# Fitting an antibody to a helix and loop of a Streptomyces beta-lactamase

A surface of small, mostly uncharged side chains gives an antibody little to grip. This site on a beta-lactamase from an unclassified Streptomyces combined a helix rich in alanine, threonine and leucine with a neighbouring strand and loop bearing aromatic rings, an aspartate and exposed backbone. A binder had to cover the nonpolar patches while accommodating the polar groups among them.

Target sequence: MLRTTEGDDRLKAEKASTSISQEFRNFFAGAKARDTTSFDAGPYGGGLSCGLTTGPAGDQAVCAWSDATTFAAISLLRPTTIADAATTTLALRTAAMSLHGRG

Starting antibody Fv: VH: QVQLVQSGAEVKKPGSSVKVSCKASGGTSSNYFISWVRQAPGQGLEWMGRIFPRYGIPNYAQKFQGRVTITADKSTSTAYMELSSLRSEDTAVYYCARELVTLKNKKARIGMDVWGQGTAVTVSS VL: DIQMTQSPSSLSASVGDRVTITCRASQSIRKYLSWYQQKPGKAPKLLIYAASNLESGVPSRFSGSGSGTDFTLTITSLQPEDFATYYCQQLMLLPYTFGQGTKVEIK

A model of the two together, with the target as the first chain:
């Protein structure tokens, strides 16, 4: 799910009062994720992090990216590692950010 | 190890369209883009657009928006670029190139690391 | 669009020379710049990614430096196989733009 501050006053308020690091800590705590790891977020900046969570069908990778105006979270059903999930998330961010308004 | 093989040279009349194919072989990653880059005779390189084949998401340079269509067929690992309403200034070699997205030591690596052999397109009356 | 300006447009050099090619972006592209080598009749070949990282299989005499708007490709001891045209490319914002190229010729 991708959220942007345009048209989302709650997200705008959260961005004003919360660092990217705290945003990720809150997200992964709510997702009950473990083994959280940060990765290079690529040309669009901000942060990109992934962790593992336990779902009804077993372990899943959950990933998120964040910058000044966006937050996105992705569940990946079949990654082989957290690093593979992060690579997929980076590629998807690159494609998605190119389709939307850039700022 | 990864190879991109393009369709053969084409001669076209003004006003027609051309569709160039780019078949990928080798490689195991699905996290890549296929970009299309052209080079007119004696000129530099010009990026036209790309596709993320895994999800079918294209991006186009604004200069070509409306004339270029980039598609992919995952079952054959083939991307296509179609350029319509051809003019003489579209005479060029058209390359496809893979932009691999990887993370090495948690750092992003982005670049066009594999290129097709090029497809010469000549537009003349 | 981000414009990329290379300098010089061409140069003549001898085997063993140190060659420096520069690339300037019209706005900051941080480190999202690549360098390519192209020989006549062939596709470009990636040399350097992220401004300074040598692509696998590229000889160590090639190096890249810079960030922001100013970037340099250096060949420390030119070899016969290095006579080619070199391009920089920014990969920060679409459209991904190239410099106009620098032709390196034998003296």

Every structure and binding effect described here was predicted by computation, not measured. Binder residues carry the label VH or VL, and unlabelled residues belong to the target. Numbering is sequential along each chain. Each mutant was compared with the parent sequence, the best design at that point.

## 1. VH F33L, VH I57L and VL Y32A

Predicted binding was essentially unchanged by VH F33L, VH I57L and VL Y32A, and the parent sequence was kept. The leucines gave up packing against Thr94, Ala95 and Leu99, while VL Ala32 still met Pro43 but lost the hydrogen bond to the Gly42 backbone. New contact between VH Ile110 and Leu90 may have partly compensated.

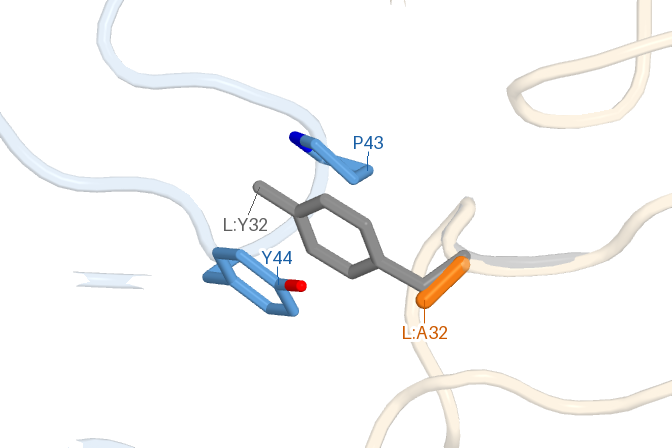
VL Y32A near Pro43 and Tyr44, with the old binder overlaid on the new pose, the old side chain gray, the new orange and target residues blue. In every panel, a dashed line is a polar contact in that particular model; the discussion ignores those that don't recur across predictions.

## 2. VH F33I, R54K and A108T

With VH F33I, R54K and A108T, predicted affinity was lower. The original residues had covered Thr94 and Ala95, hydrogen-bonded to Thr88 and engaged Asp40, respectively. The mutant could not be placed reliably, so the damaging change remained unidentified.

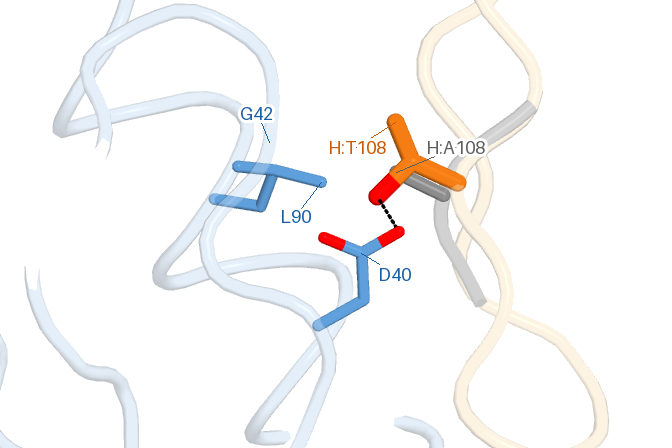
VH A108T beside Asp40, Gly42 and Leu90.

## 3. VH L103Y and VL L94M

VH L103Y with VL L94M improved the modelled interface, and both were carried forward. VH Tyr103 preserved the leucine's contacts with Phe39, Ala86, Thr87 and Leu90, and also reached Asp40, hydrogen-bonding to its backbone. VL Met94 still lay against Ser98, which gained a hydrogen bond from VH Asn59. The larger ring plausibly bridged helix and loop better, although neither mutation was tested alone.

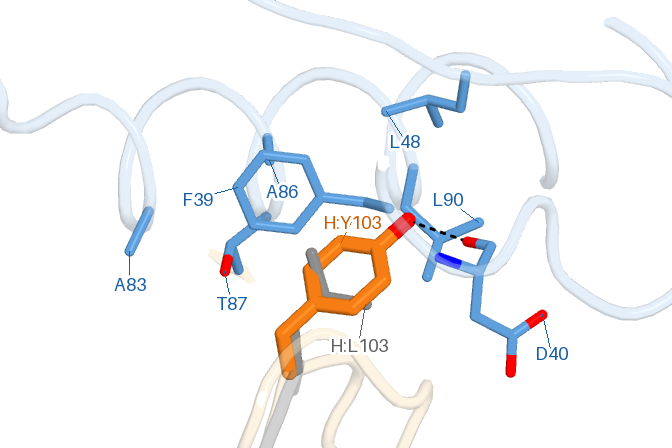
VH L103Y among Phe39, Asp40, Ala86, Thr87 and Leu90.

## 4. VH K106F, VL Y32F and VL M92I

Combining VH K106F, VL Y32F and VL M92I greatly reduced predicted binding. In the parent sequence, VH Lys106 lay along Thr37 and Phe39 and paired its backbone with that of Asp40, VL Tyr32 hydrogen-bonded to Gly42, and VL Met92 grazed Pro43. No dependable model showed what became of these contacts.

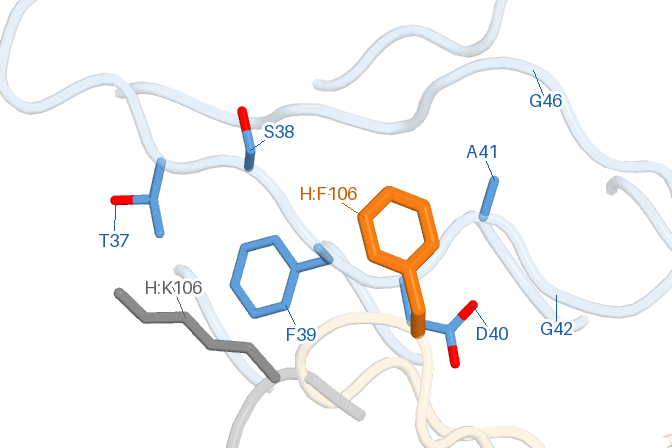
VH K106F overlaid on the earlier pose, near Thr37, Phe39 and Asp40.

## 5. VH F52W, VH Y103D and VL M94Y

Predicted affinity was much lower after VH F52W, VH Y103D and VL M94Y, and the binding geometry became uncertain. Bulkier residues replaced those touching Ala91 and Ser98. VH Asp103 would also have brought a negative charge near Asp40 and nonpolar Phe39 and Leu90, a plausible but unisolated penalty.

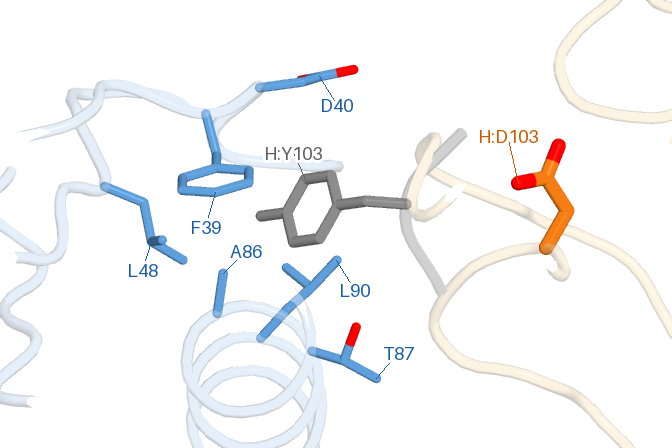
VH Y103D overlaid on the earlier pose, near Phe39, Asp40 and Leu90.

## 6. VH N31S and Y103L

The modelled interface deteriorated with VH N31S and Y103L. The shorter VH Ser31 lost the hydrogen bond to Thr88 and only brushed the helix, while VH Leu103 no longer reached Asp40. Either loss could have outweighed a new hydrogen bond between VH Arg50 and Thr94.

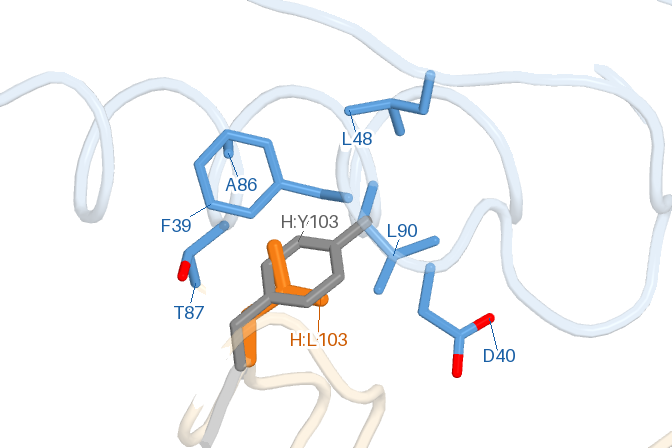
VH Y103L with Phe39, Asp40, Thr87 and Leu90.

## 7. VH F52Y, VH Y55F and VL M94H

VH F52Y, VH Y55F and VL M94H gave higher predicted affinity, and this mutant became the parent sequence. VH Tyr52 added Leu92 to its contact with Ala91, and VH Phe55 covered Thr88 as well as Leu92. The polar ring of VL His94 hydrogen-bonded to Ser98, where methionine had only packed. VH Arg50 also gained a bond to Thr94, and VH Asn59 to the Ala95 backbone, suggesting a better overall fit along the helix.

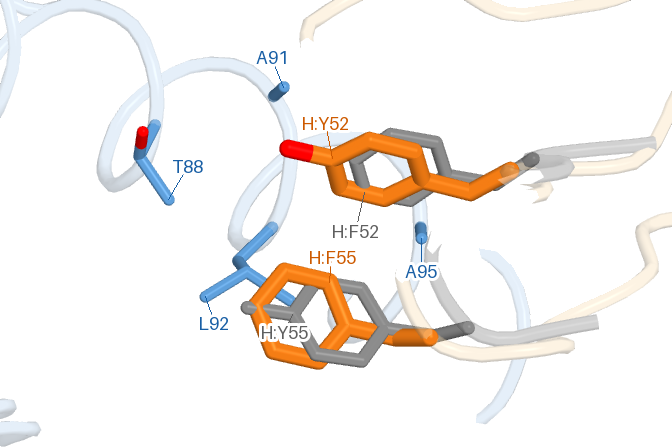
VH F52Y and Y55F against Thr88, Ala91, Leu92 and Ala95.

## 8. VH Y103F, VL E55Q and VL M92L

Predicted binding was sharply reduced by VH Y103F, VL E55Q and VL M92L. VH Phe103 kept the ring's packing without the bond to Asp40, and the newly gained bonds of VH Arg50 and VH Asn59 disappeared. VL Leu92 still met Pro43, and VL position 55 remained out of steady contact. The loss could not be assigned to one mutation.

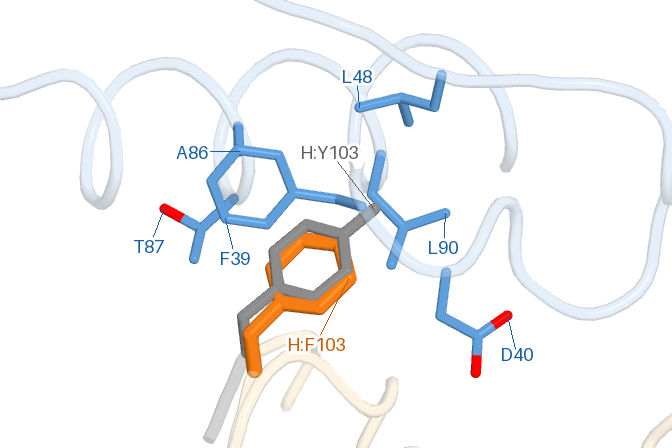
VH Y103F among Phe39, Asp40, Ala86 and Leu90.

## 9. VH I57Y, VH A108F and VL H94Y

VH I57Y, VH A108F and VL H94Y left predicted affinity far lower. Large rings replaced residues that had fitted against Ala95 and Leu99, Asp40, and Ser98, respectively. Crowding was a possible cause, but no trustworthy structure emerged to confirm it.

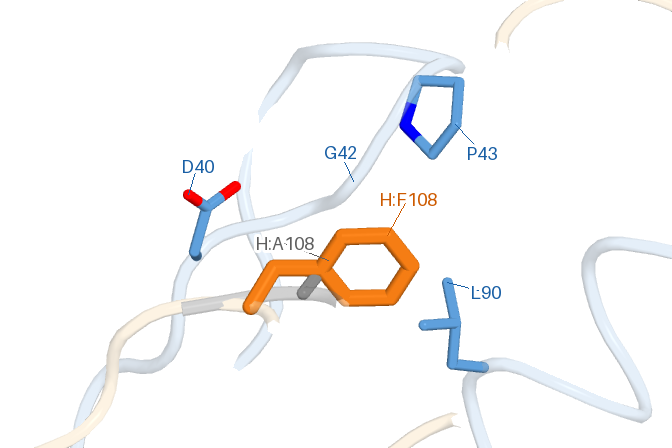
VH A108F near Asp40, Gly42, Pro43 and Leu90.

## 10. VH F33I, F55Y and T102V

After VH F33I, F55Y and T102V, predicted binding was markedly reduced. VH Phe33 had covered Ala91 and Ala95, VH Phe55 had rested on Thr88 and Leu92, and VH Thr102 had skimmed Thr87 and Leu90. The mutant's placement was too uncertain for contacts to explain the decline.

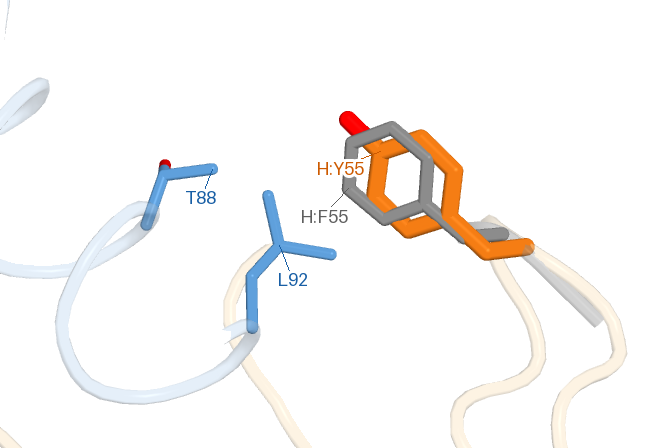
VH F55Y overlaid on the earlier pose, beside Thr88 and Leu92.

## 11. VH Y103F, VH N105S and VL M92L

The modelled interface deteriorated severely with VH Y103F, VH N105S and VL M92L. The hydrogen bonds lost in mutant 8 vanished again, as did contact between VH Phe55 and Thr88. Neither residue at VH position 105 steadily engaged the target. Because both mutants shared VH Y103F and VL M92L, their effects remained entangled.

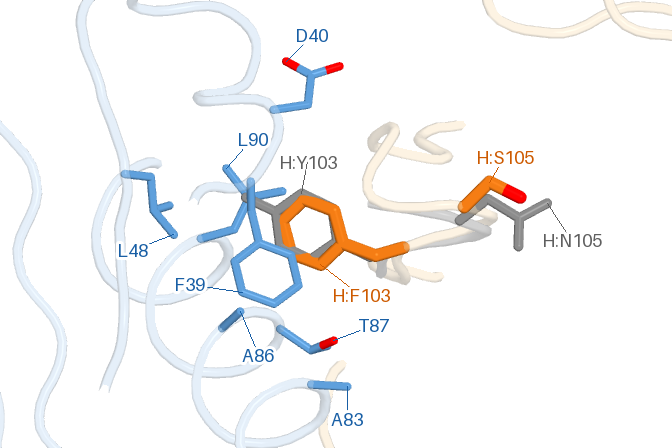
VH Y103F and N105S with Phe39, Asp40, Thr87 and Leu90.

## 12. VH Y52F, VH Y103L and VL M92F

VH Y52F, VH Y103L and VL M92F lowered predicted affinity. VH Phe52 retained Ala91 and Leu92, and VL Phe92 retained Pro43. The visible difference was that VH Leu103 fell short of Asp40, consistent with a benefit from an aromatic ring there.

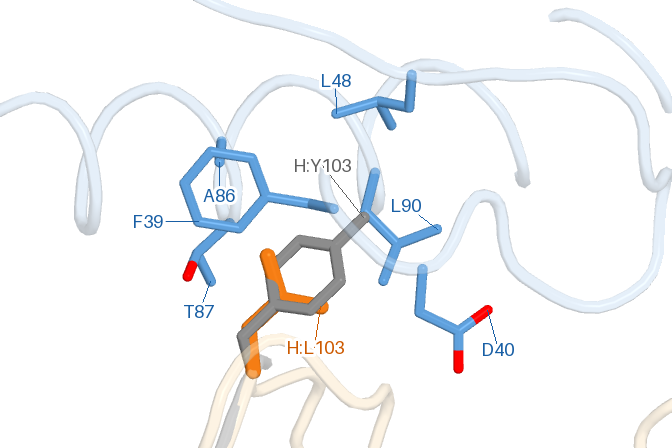
VH Y103L beside Phe39, Asp40, Leu48 and Leu90.

## 13. VH R54A, VH K106L and VL L93R

VH R54A, VH K106L and VL L93R left predicted binding about unchanged and were not retained. Thr88 lost its bond from VH Arg54 and its contact with VH Phe55. VH Leu106 released Thr37 but preserved the backbone pairing with Asp40. VL Arg93 hydrogen-bonded to the Pro43 backbone and lay against Tyr44, although close to the like charge of Arg102. Gains and losses may have cancelled.

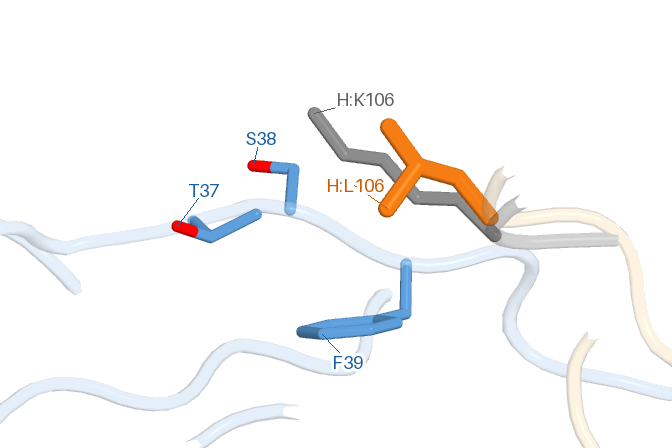
VH K106L alongside Thr37, Ser38 and Phe39.

## 14. VH Y52F, F55Y and Y103L

The reversions VH Y52F, F55Y and Y103L produced much lower predicted affinity. Both rings kept their helix partners, while VH Leu103 again lost Asp40. The contacts did not explain why the decline exceeded that of mutant 12.

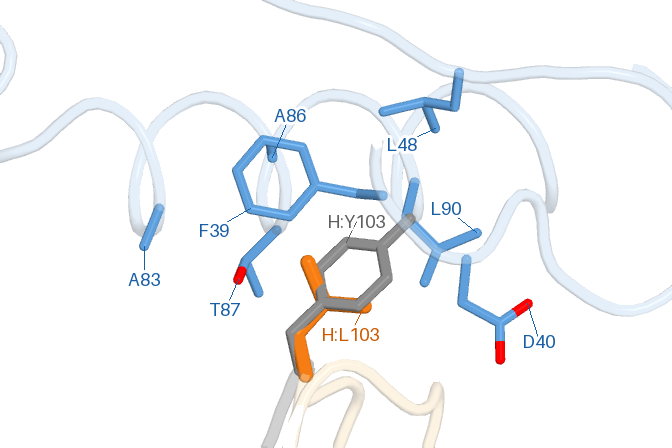
VH Y103L with Phe39, Asp40, Ala83 and Ala86.

## 15. VH I57M, VH T102L and VL L93I

Predicted binding was reduced by VH I57M, VH T102L and VL L93I. VH Met57 held Ala95 but lost Leu99, and the other mutated positions remained peripheral. VH Phe55 also left Thr88 and VH Asn59 lost its bond to Ala95, suggesting that their loop sat less snugly on the helix.

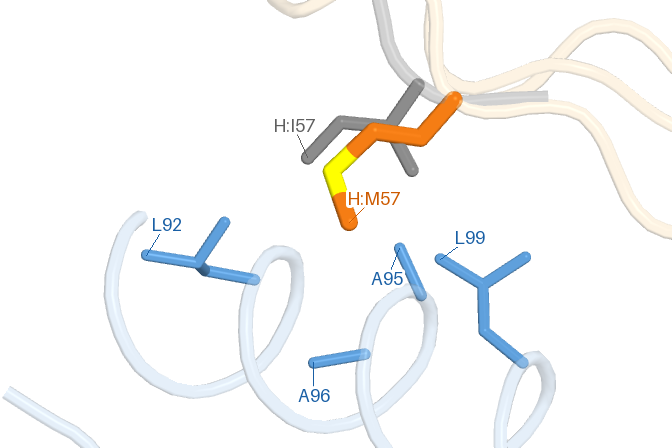
VH I57M near Leu92, Ala95, Ala96 and Leu99.

## 16. VH N31Y, R54K and K106L

With VH N31Y, R54K and K106L, the modelled interface deteriorated greatly. Neither VH Tyr31 nor VH Lys54 reproduced its predecessor's hydrogen bond to Thr88. VH Arg50 lost the Thr94 backbone, and VH Tyr52 lost Leu92. Since mutant 13 had tolerated VH K106L and removal of VH Arg54, suspicion fell on VH N31Y or the combined loss of bonding to Thr88.

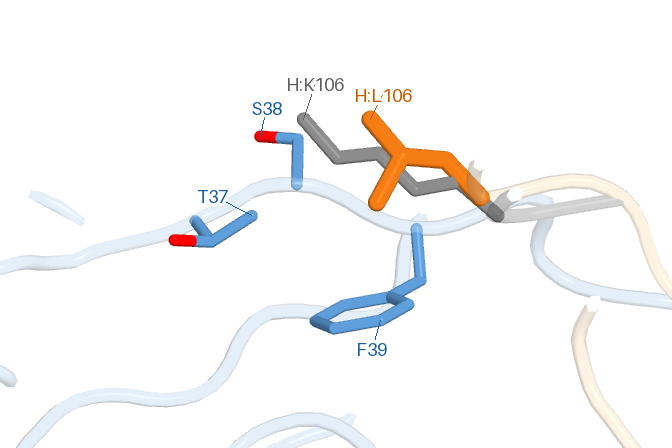
VH K106L next to Thr37, Ser38 and Phe39.

## 17. VH I57Y and A108V

Pairing VH I57Y with VH A108V gave lower predicted affinity. VH Tyr57 exchanged Leu99 for Leu92, while VH Val108 reached Leu90 but lost the backbone hydrogen bond to Asp40. The new packing apparently did not repay what the larger side chains displaced.

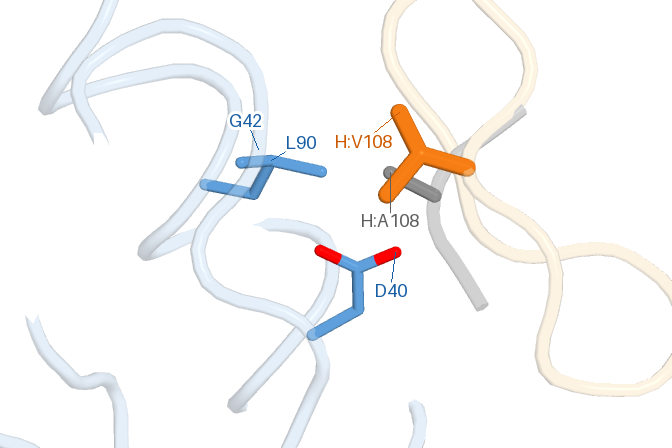
VH A108V beside Asp40, Gly42 and Leu90.

## 18. VH Y103F, VH G111R and VL K31S

VH Y103F, VH G111R and VL K31S improved predicted binding and were adopted. VH Phe103 kept its packing but lost the bond to Asp40, VL Ser31 gave up a salt bridge to that residue, and VH Arg111 made no lasting contact. VH Asn31 and VH Phe33 also lost some helix packing. These changes did not explain the gain, but the hydroxyl of VH Tyr103 was evidently dispensable in this combination.

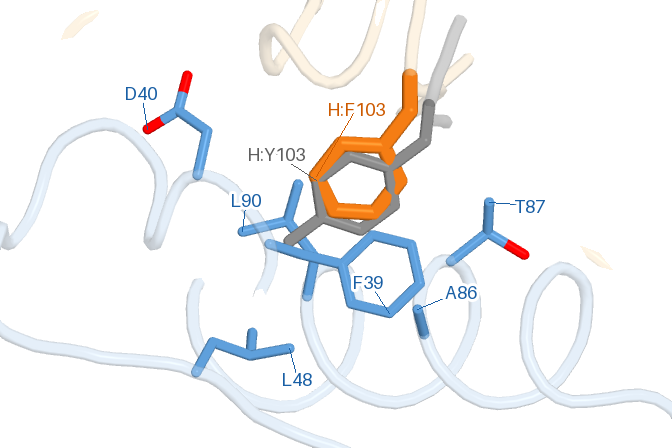
VH Y103F against Phe39, Asp40, Ala86, Thr87 and Leu90.

## What the predictions favored

Mutant 18 was the best design overall, with predicted binding greatly improved over the start and an interface modelled with moderate confidence. It carried VH F52Y, Y55F, L103F and G111R, together with VL K31S and L94H.

Final sequence: VH: QVQLVQSGAEVKKPGSSVKVSCKASGGTSSNYFISWVRQAPGQGLEWMGRIYPRFGIPNYAQKFQGRVTITADKSTSTAYMELSSLRSEDTAVYYCARELVTFKNKKARIRMDVWGQGTAVTVSS VL: DIQMTQSPSSLSASVGDRVTITCRASQSIRSYLSWYQQKPGKAPKLLIYAASNLESGVPSRFSGSGSGTDFTLTITSLQPEDFATYYCQQLMLHPYTFGQGTKVEIK

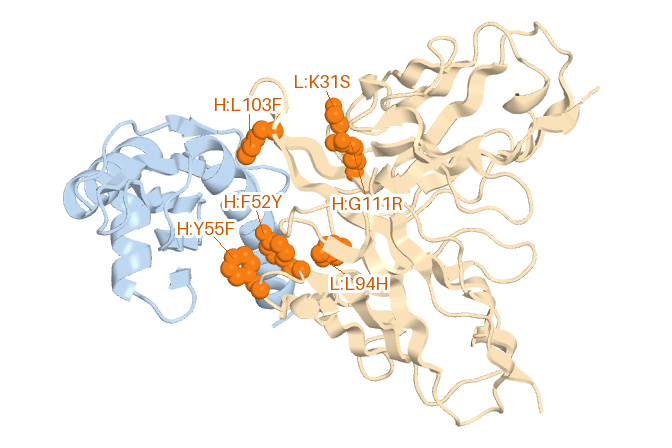
The final complex, with the target pale blue, the binder pale orange and side chains differing from the start as orange spheres.

The predictions favored an aromatic ring at VH position 103, spanning Phe39, Asp40 and the helix from Ala86 to Leu90. Along the helix they favored broad packing from VH Phe33, Tyr52 and Phe55, with branched aliphatic VH Val101 on Leu90 and Ala91 and VH Ile57 reaching Leu99. Polar partners complemented this cover: VH Asn31 and the more replaceable VH Arg54 at Thr88, VH Arg50 at Thr94, VH Asn59 at the Ala95 backbone, and VL His94 at Ser98. At the loop, the preferred arrangement placed small VH Ala108 against Asp40, with VH Ile110, VL Tyr32 and VL Met92 around Pro43.

Because mutations came in groups, the warnings were tentative. The predictions argued against leucine or aspartate at VH position 103, enlarging VH Ala108, and stripping Thr88 of its hydrogen bonds. VH Ile33, VH Tyr57, VL Tyr94 and replacements of VL Met92 likewise appeared only in mutants with reduced predicted binding.